# Nanobody variants against an ABM domain-containing protein from Purpureocillium

The nanobody covers a mostly helical surface of its target, an ABM domain-containing protein from Purpureocillium. Charged and nonpolar side chains mingle along the helices, and neighboring strands add hydrophobic residues. All structures and effects on binding here are computed, so they are plausible estimates rather than measurements.

Target sequence: MTLTTKRGLSVHISLFIAPENVSRFFEAFKPVYEKTLAEPECLFIEAYLASDDPGHIRLVENWDASVEFLKARSGREEFKDYFAFIETLFVKPRRIEVFNRLDGFYAARE

Starting nanobody: EVQLAESGGGLVEPGGSLRLSCAASGRTDSIDYMGWGRQAPGKQRELVATITRKGNAFYVDSVKGRFTISRDNAKNTVYLQMNSLKPEDTAVYYCNARFYDDELFGTKSWGQGTQVTVSS

A model of the two together, with the target as the first chain:
Amino acid sequence: MTLTTKRGLSVHISLFIAPENVSRFFEAFKPVYEKTLAEPECLFIEAYLASDDPGHIRLVENWDASVEFLKARSGREEFKDYFAFIETLFVKPRRIEVFNRLDGFYAARE
Amino acid sequence: EVQLAESGGGLVEPGGSLRLSCAASGRTDSIDYMGWGRQAPGKQRELVATITRKGNAFYVDSVKGRFTISRDNAKNTVYLQMNSLKPEDTAVYYCNARFYDDELFGTKSWGQGTQVTVSS
């Protein structure tokens, strides 16, 4: 079986925030979410709360883009206030993982 | 690479003030934002404040109203003005910088630390 990875990347982000600050995070995140969704390279973006930890937020983003594109994007001026602010909400360092999306293993229903 | 040098720590009585400085050198043109963290004995390091290149400042709740972070871009230096100091503020204070590099979402660098002791 030969696996191919031409569907782009998936970025999985965990944020660890005190439960009382989760709403403050999502207020700051909303405009970033809207800017991200407006980019043609962004194929998917969703936010989650962990079912057993009210301060554990997960973001999943799928991109038709290279790692180099995402690195350059993370340095844009429009995101610097957001990054500087949300770090003050963290109770421990965020976790970021990057995956190649596999061809042949994707399905979604409405 | 970015090098960070803290100064300004010391011994101060409760209610007193100190001003910490952090000079950045090296690849300073790639710094996204800078900040301060602290580590008290037997505890984990915690963030205190962050400041962007444009001067927008953000604080953890425990220091709001008492601490002010500021920066001098010409000197690549960041300051932490600490007022109304309490014994609970006793810690080693570390400067940090997050900068764009080859890592996704950048890399964080920390300085060597400067001791702040608040006691009678």
């Amino acid at each position: 079986m030969t696996l191919t990875t031409k569907r782009g990347l998936s970025v999985h982000i965990s944020l660890f925030i005190a439960p009382e600050n989760v709403s403050r995070f999502f207020e700051a995140f909303k405009p970033v979410y809207e800017k991200t969704l407006a980019e043609p390279e962004c194929l998917f973006i969703e936010a989650y709360l962990a079912s057993d930890d009210p301060g554990h937020i997960r973001l999943v983003e799928n991109w038709d883009a290279s790692v180099e594109f995402l690195k350059a994007r993370s340095g844009r001026e429009e995101f610097k206030d957001y990054f500087a602010f949300i770090e003050t909400l963290f109770v421990k360092p965020r976790r970021i993982e990057v995956f190649n999306r596999l061809d042949g293993f994707y399905a979604a229903r409405e | 690479e970015v090098q960070l040098a803290e100064s300004g720590g010391g011994l101060v009585e409760p209610g007193g003030s100190l001003r910490l400085s952090c000079a950045a050198s090296g690849r300073t043109d790639s710094i996204d934002y800078m900040g301060w963290g602290r580590q008290a004995p037997g505890k984990q390091r915690e963030l205190v404040a962050t400041i962007t290149r444009k001067g927008n400042a953000f604080y953890v709740d425990s220091v709001k109203g008492r601490f002010t972070i500021s920066r001098d871009n010409a000197k690549n230096t960041v300051y932490l003005q600490m007022n109304s100091l309490k014994p609970e503020d006793t810690a080693v204070y570390y400067c940090n910088a997050r900068f764009y590099d080859d890592e996704l979402f950048g890399t964080k660098s920390w300085g060597q630390g400067t001791q702040v002791t608040v006691s009678s």

Numbering is sequential along each chain and follows no antibody scheme. At the start, the binder's CDR1 meets target Lys80, Phe83, Ala84 and Glu87, while CDR2 lies along target Glu77, Asp81, Ala84 and Phe85. CDR3 reaches from target Leu70 and Lys71 to the strand residues Ile13 and Ile96. Each variant is made by mutating the incumbent, the best binder so far, and is judged against it.

## Thr50Asp and Tyr59His

With Thr50Asp and Tyr59His, the modelled interaction gets much weaker. In CDR2, Thr50 rests against target Ala84 and hydrogen-bonds to its backbone, while Tyr59 only grazes target Thr88. The variant cannot be placed reliably. A carboxylate may fit poorly against alanine and backbone, though neither mutation is tested alone. The starting design stays.

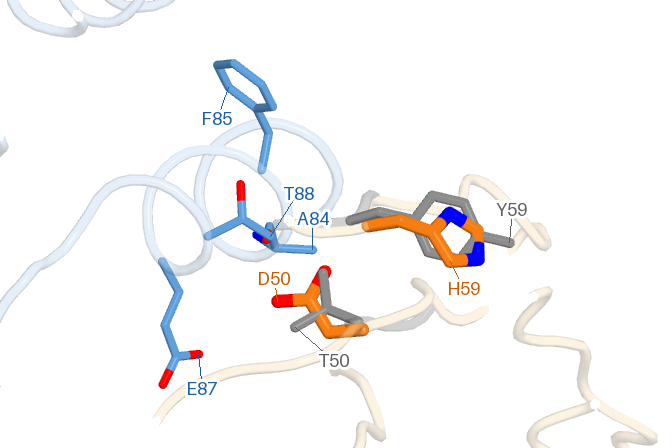
Thr50Asp and Tyr59His on the earlier pose, with old side chains gray, new ones orange, and target Ala84, Phe85, Glu87 and Thr88 blue. Each close-up shows one of several predicted models, with close polar atoms joined by dashes; the text counts only contacts that most of the models share.

## Asn56Arg and Phe105Met

Asn56Arg with Phe105Met is expected to reduce affinity, and both are dropped. In CDR2, position 56 trades a hydrogen bond to target Asp81 for a salt bridge. In CDR3, Phe105 nestles among target Ile13, Ser74, Phe83 and Ile96, whereas methionine lies against target Lys71. Binder Glu103 gains contacts with target Phe83 and Arg94, but these apparently do not make up for the lost packing.

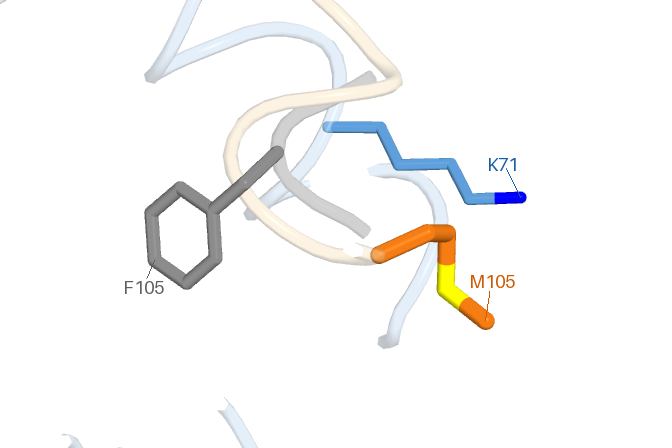
Phe105Met beside target Lys71, with the old binder laid onto the new pose.

## Thr52His and Tyr59Asp

The calculation strongly disfavors Thr52His with Tyr59Asp. In the incumbent's CDR2, Thr52 sits against target Asp81 and Tyr59 is peripheral. No dependable pose emerges for the variant. Histidine may be too bulky for the threonine's space, but the added charge at position 59 could also matter.

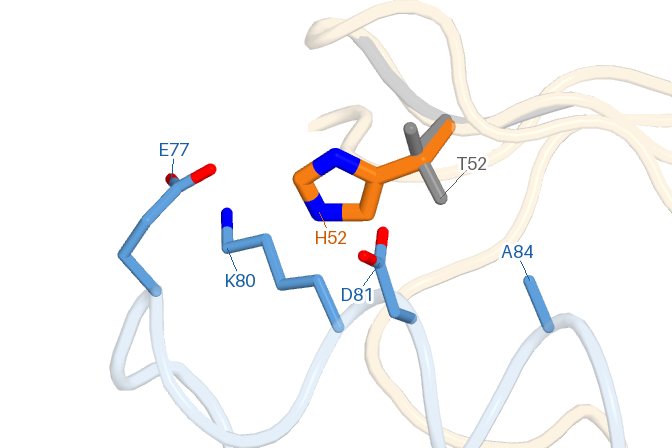
Thr52His on the earlier pose, near target Glu77, Lys80, Asp81 and Ala84.

## Phe58Tyr and Asp101Ser

Phe58Tyr with Asp101Ser is expected to enhance affinity, and this variant becomes the incumbent. Tyr58 in CDR2 keeps the ring's packing against target Asp81, Ala84 and Phe85. Ser101 in CDR3 brushes target Lys71, as the aspartate does. These unchanged contacts do not explain the gain.

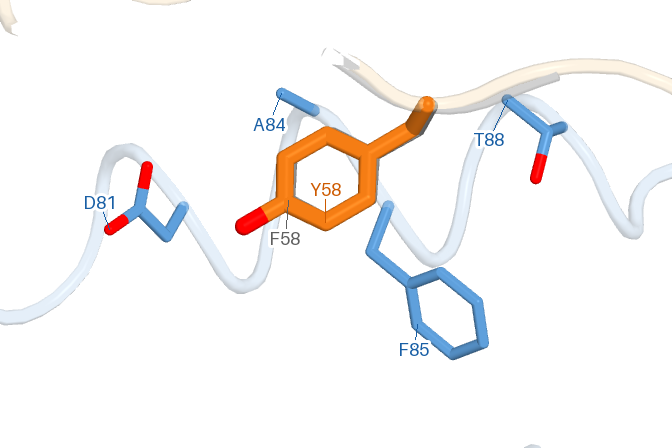
Phe58Tyr with target Asp81, Ala84, Phe85 and Thr88.

## Leu104Ile and Lys108Ser

The modelled interaction weakens when CDR3 takes Leu104Ile and Lys108Ser, so the pair is set aside. Position 104 keeps target Lys71, exchanges Leu70 for Val67, and adds a backbone hydrogen bond to target Ser74. Serine at 108 gives up the salt bridge to target Glu87 and finds no lasting partner. That missing charge pair is a plausible cause.

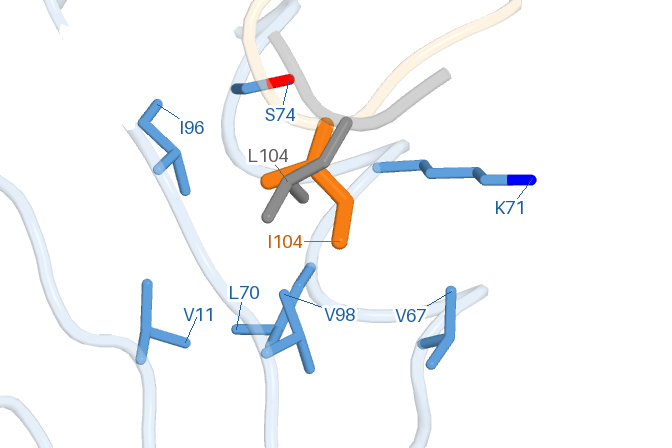
Leu104Ile among target Val67, Leu70, Lys71 and Ser74.

## Asp102Asn and Glu103Leu

Asp102Asn and Glu103Leu are disfavored by the calculation. In the incumbent, both CDR3 acids only skim target Lys71. Asn102 makes no consistent contact, while Leu103 settles against target Ser74 and Phe83. Meanwhile, binder Phe105 loses its packing against target Ile96, which suggests that the new hydrophobic contact disturbs an existing one.

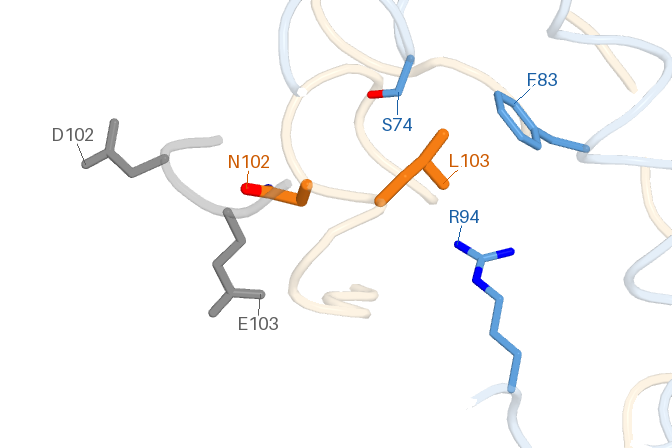
Glu103Leu and Asp102Asn with target Ser74, Phe83 and Arg94, the old binder laid onto the new pose.

## Asp32Leu, Tyr58Phe, Leu104Ile and Lys108Ser

Together, Asp32Leu, Tyr58Phe, Leu104Ile and Lys108Ser are expected to reduce affinity sharply. Leu32 in CDR1 lies against target Gly75, Lys80 and Phe83 but cannot keep the aspartate's salt bridge to Lys80. Ser108 again forfeits the bridge to target Glu87. Positions 58 and 104 keep their partners, while binder Phe105 slips off target Ile96. These losses may add up, although no single mutation can be blamed.

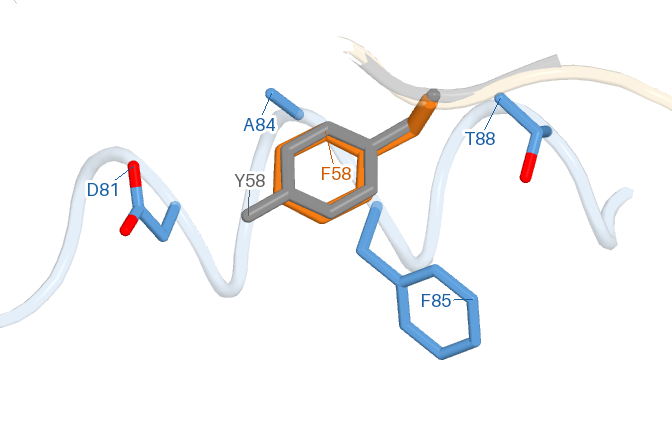
Tyr58Phe with target Asp81, Ala84, Phe85 and Thr88.

## Arg98Trp and Phe105Gly

Arg98Trp and Phe105Gly, both in CDR3, make the modelled interaction far weaker. Tryptophan removes a positive charge near target Arg94 but hardly engages the surface. Glycine makes a backbone hydrogen bond to that arginine, in place of the ring's packing against target Ile13, Phe83, Arg94 and Ile96. Binder Thr50 also loses its packing against target Ala84. Uncovering the hydrophobic patch probably costs more than any relief from repulsion returns.

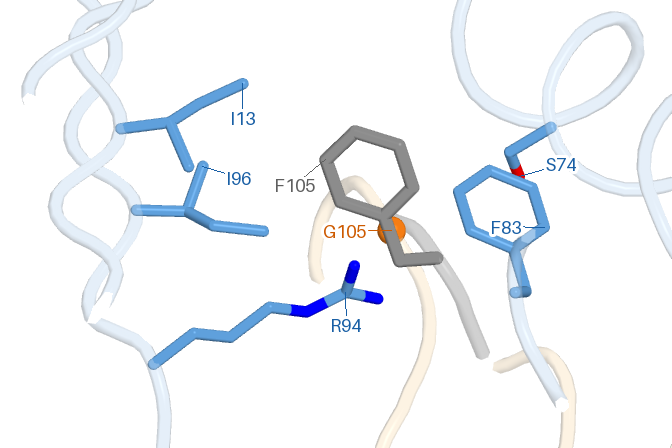
Phe105Gly with target Ile13, Ser74, Phe83, Arg94 and Ile96.

## Thr50Ser and Tyr58Glu

A large drop in affinity is predicted for Thr50Ser with Tyr58Glu. Both original CDR2 residues cover target Ala84, and the variant has no trustworthy placement. Serine keeps a hydroxyl but lacks threonine's methyl group. Glutamate replaces a ring with a negative charge near target Asp81, so lost packing and repulsion are both plausible.

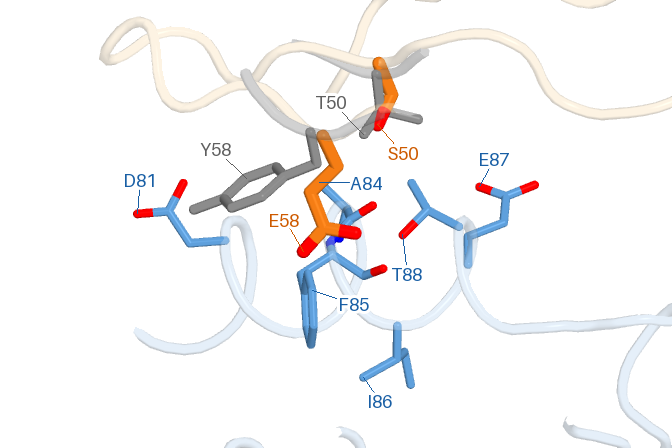
Tyr58Glu and Thr50Ser on the earlier pose, near target Asp81, Ala84, Phe85 and Glu87.

## Tyr58Leu, Arg98Gln, Phe105His and Lys108Arg

The combination of Tyr58Leu, Arg98Gln, Phe105His and Lys108Arg is heavily disfavored by the calculation. Its pose is too uncertain to assign contacts. Arg108 could in principle still pair with target Glu87, and Gln98 removes a charge near target Arg94. However, Leu58 lacks a flat ring to lay on the helix, and His105 is rather polar for target Ile13 and Ile96, which may account for the result.

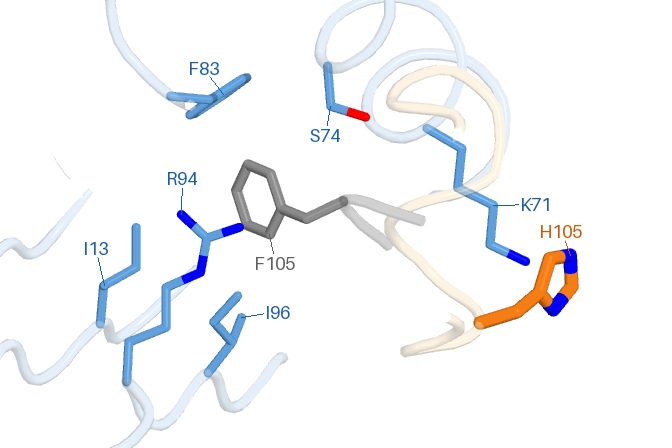
Phe105His on the earlier pose, among target Ile13, Phe83, Arg94 and Ile96.

## Asn56Tyr, Tyr58Val, Asp102Trp and Leu104Phe

With Asn56Tyr, Tyr58Val, Asp102Trp and Leu104Phe, predicted affinity falls steeply. CDR2 gives up the amide that hydrogen-bonds to target Asp81 and the ring beside it. CDR3 gains bulk where it meets target Leu70 and Lys71. No convincing complex results, so poor shape matching is only an inference.

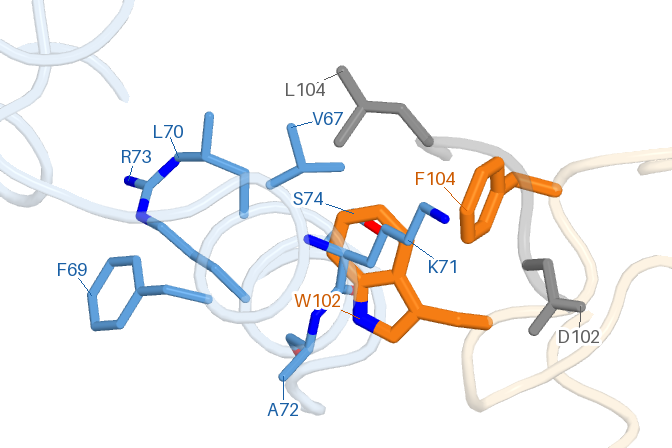
Asp102Trp and Leu104Phe on the earlier pose, beside target Val67, Leu70, Lys71 and Ser74.

## Lys54Phe and Phe105Arg

Lys54Phe with Phe105Arg greatly weakens the modelled interaction. The incumbent's Lys54, in CDR2, forms a salt bridge with target Glu77, while Phe105 occupies a largely nonpolar patch. The variant's position is unresolved, but both swaps look mismatched. A ring cannot supply the charge pair, and arginine would face hydrophobic residues and target Arg94.

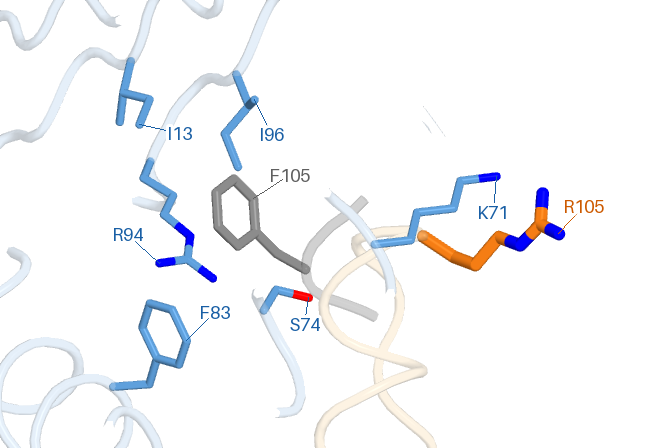
Phe105Arg on the earlier pose, among target Ile13, Phe83, Arg94 and Ile96.

## Asp32Ser, Tyr33Phe, Asn56Ile and Tyr100Lys

Asp32Ser, Tyr33Phe, Asn56Ile and Tyr100Lys are expected to reduce affinity greatly. The first three remove groups that make polar bonds to target Lys80, Glu87 and Asp81, respectively. The last puts a positive charge where CDR3 passes target Lys71. With no reliable pose to inspect, lost polar complementarity is a reasonable but unconfirmed explanation.

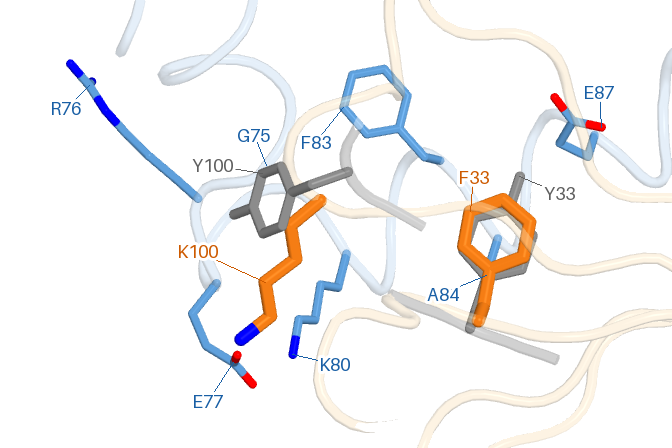
Tyr33Phe and Tyr100Lys with target Gly75, Lys80, Phe83, Ala84 and Glu87.

## Asp32Leu, Phe99Val, Tyr100Leu and Leu104Ile

With Asp32Leu, Phe99Val, Tyr100Leu and Leu104Ile, the modelled interaction gets stronger, and all four pass into the new incumbent. Ile104 keeps its packing against target Leu70, gives up Lys71, and gains a backbone hydrogen bond to target Ser74. Leu32 loses the salt bridge to target Lys80 and touches the surface only lightly, as does Leu100. Position 99 has no stable target contact before or after.

The contacts leave the gain largely unexplained, though CDR3 may sit more comfortably. Asp32Leu and Leu104Ile are evidently tolerated in this setting, which adds to the suspicion that Lys108Ser harms the earlier variants carrying them.

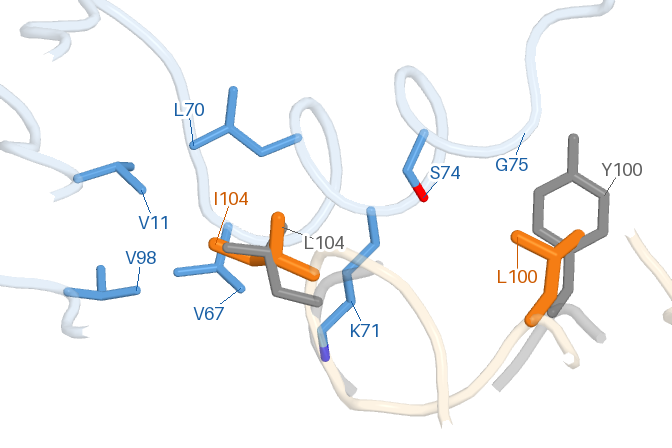
Leu104Ile and Tyr100Leu with target Leu70, Lys71, Ser74 and Gly75.

## Tyr33Val and Tyr58Arg

Tyr33Val with Tyr58Arg is strongly disfavored by the calculation. Tyr33 in CDR1 covers target Phe83 and Ala84 and hydrogen-bonds to Glu87. In this incumbent, Tyr58 adds a hydrogen bond with target Asp81 to its packing. Arginine might pair with that acid, yet the variant finds no clear binding mode, perhaps because both rings are gone from the helix.

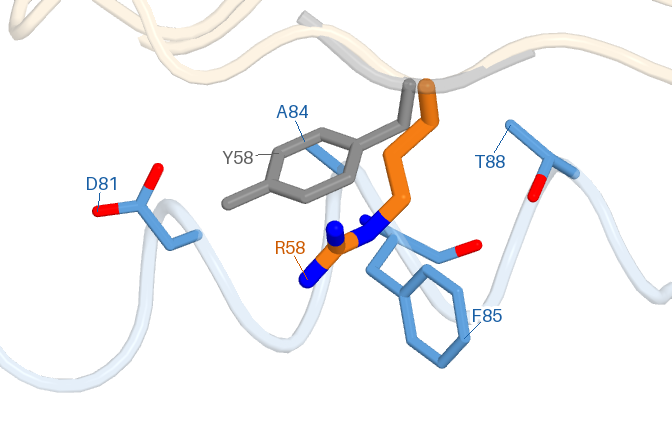
Tyr58Arg on the earlier pose, near target Asp81, Ala84, Phe85 and Thr88.

## Tyr33Leu, Thr50Val, Tyr59Asn and Ser101Arg

Much lower affinity is expected from Tyr33Leu, Thr50Val, Tyr59Asn and Ser101Arg. Leu33 and Val50 preserve the packing but lose the hydrogen bonds to target Glu87 and the Ala84 backbone. Positions 59 and 101 remain marginal. Elsewhere, binder Thr52 loses its hydrogen bond to target Asp81, binder Lys54 loses its bridge to target Glu77, and binder Arg53 approaches the like-charged target Lys80. Packing alone seems insufficient along this helix.

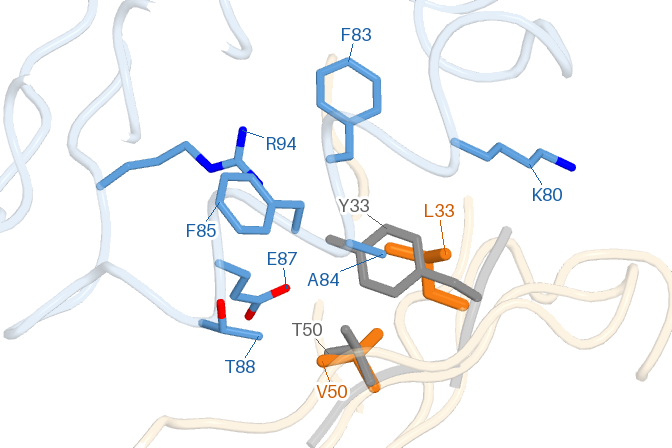
Tyr33Leu and Thr50Val with target Lys80, Phe83, Ala84 and Glu87.

## Tyr33Ser and Thr52Lys

The modelled interaction is far weaker with Tyr33Ser and Thr52Lys, and the incumbent stands. Serine is probably too short to cover target Phe83 and reach Glu87. Lysine complements target Asp81 in charge, but may not fit where threonine hydrogen-bonds to it. The predicted placement is too doubtful to check either idea.

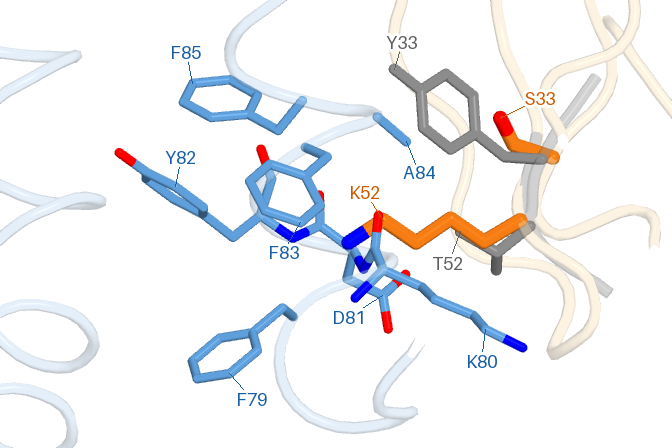
Tyr33Ser and Thr52Lys on the earlier pose, near target Lys80, Asp81, Phe83 and Ala84.

## The final design and what the target wants

The best design carries Asp32Leu, Phe58Tyr, Phe99Val, Tyr100Leu, Asp101Ser and Leu104Ile. The calculation favors it over the start by a wide margin and predicts its interface with confidence.

Final nanobody: EVQLAESGGGLVEPGGSLRLSCAASGRTDSILYMGWGRQAPGKQRELVATITRKGNAYYVDSVKGRFTISRDNAKNTVYLQMNSLKPEDTAVYYCNARVLSDEIFGTKSWGQGTQVTVSS

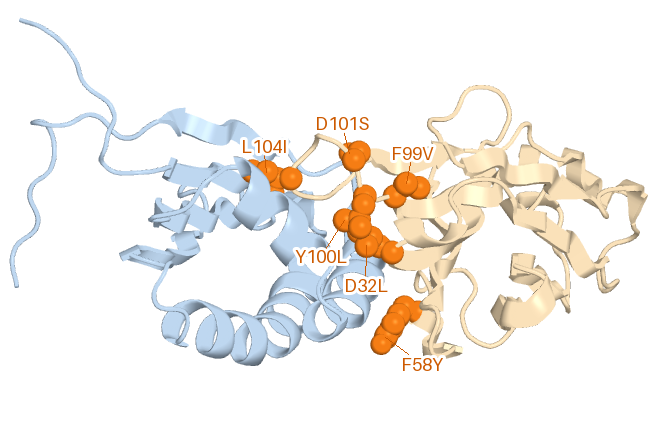
The whole final complex, with the target pale blue, the binder pale orange, and side chains that differ from the start as orange spheres.

Along the target helix bearing Asp81, Ala84 and Glu87, the predictions favor side chains that both pack and hydrogen-bond. On the binder, that means tyrosine at 33 and 58, compact threonine at 50 and 52, and asparagine at 56. Binder Lys54 and Lys108 supply positive charges for target Glu77 and Glu87.

In CDR3, the predictions favor a nonpolar aromatic ring at 105, set against target Ile13, Phe83 and Ile96, and an aliphatic residue at 104 beside target Leu70. There appears to be more freedom at binder positions 32, 99, 100 and 101.

The calculation disfavors variants that remove the rings at 33, 58 or 105, put charged or bulky residues at 50 or 52, or strip away polar partners of the target's acidic residues. Because every variant combines mutations, these preferences for individual positions remain inferences.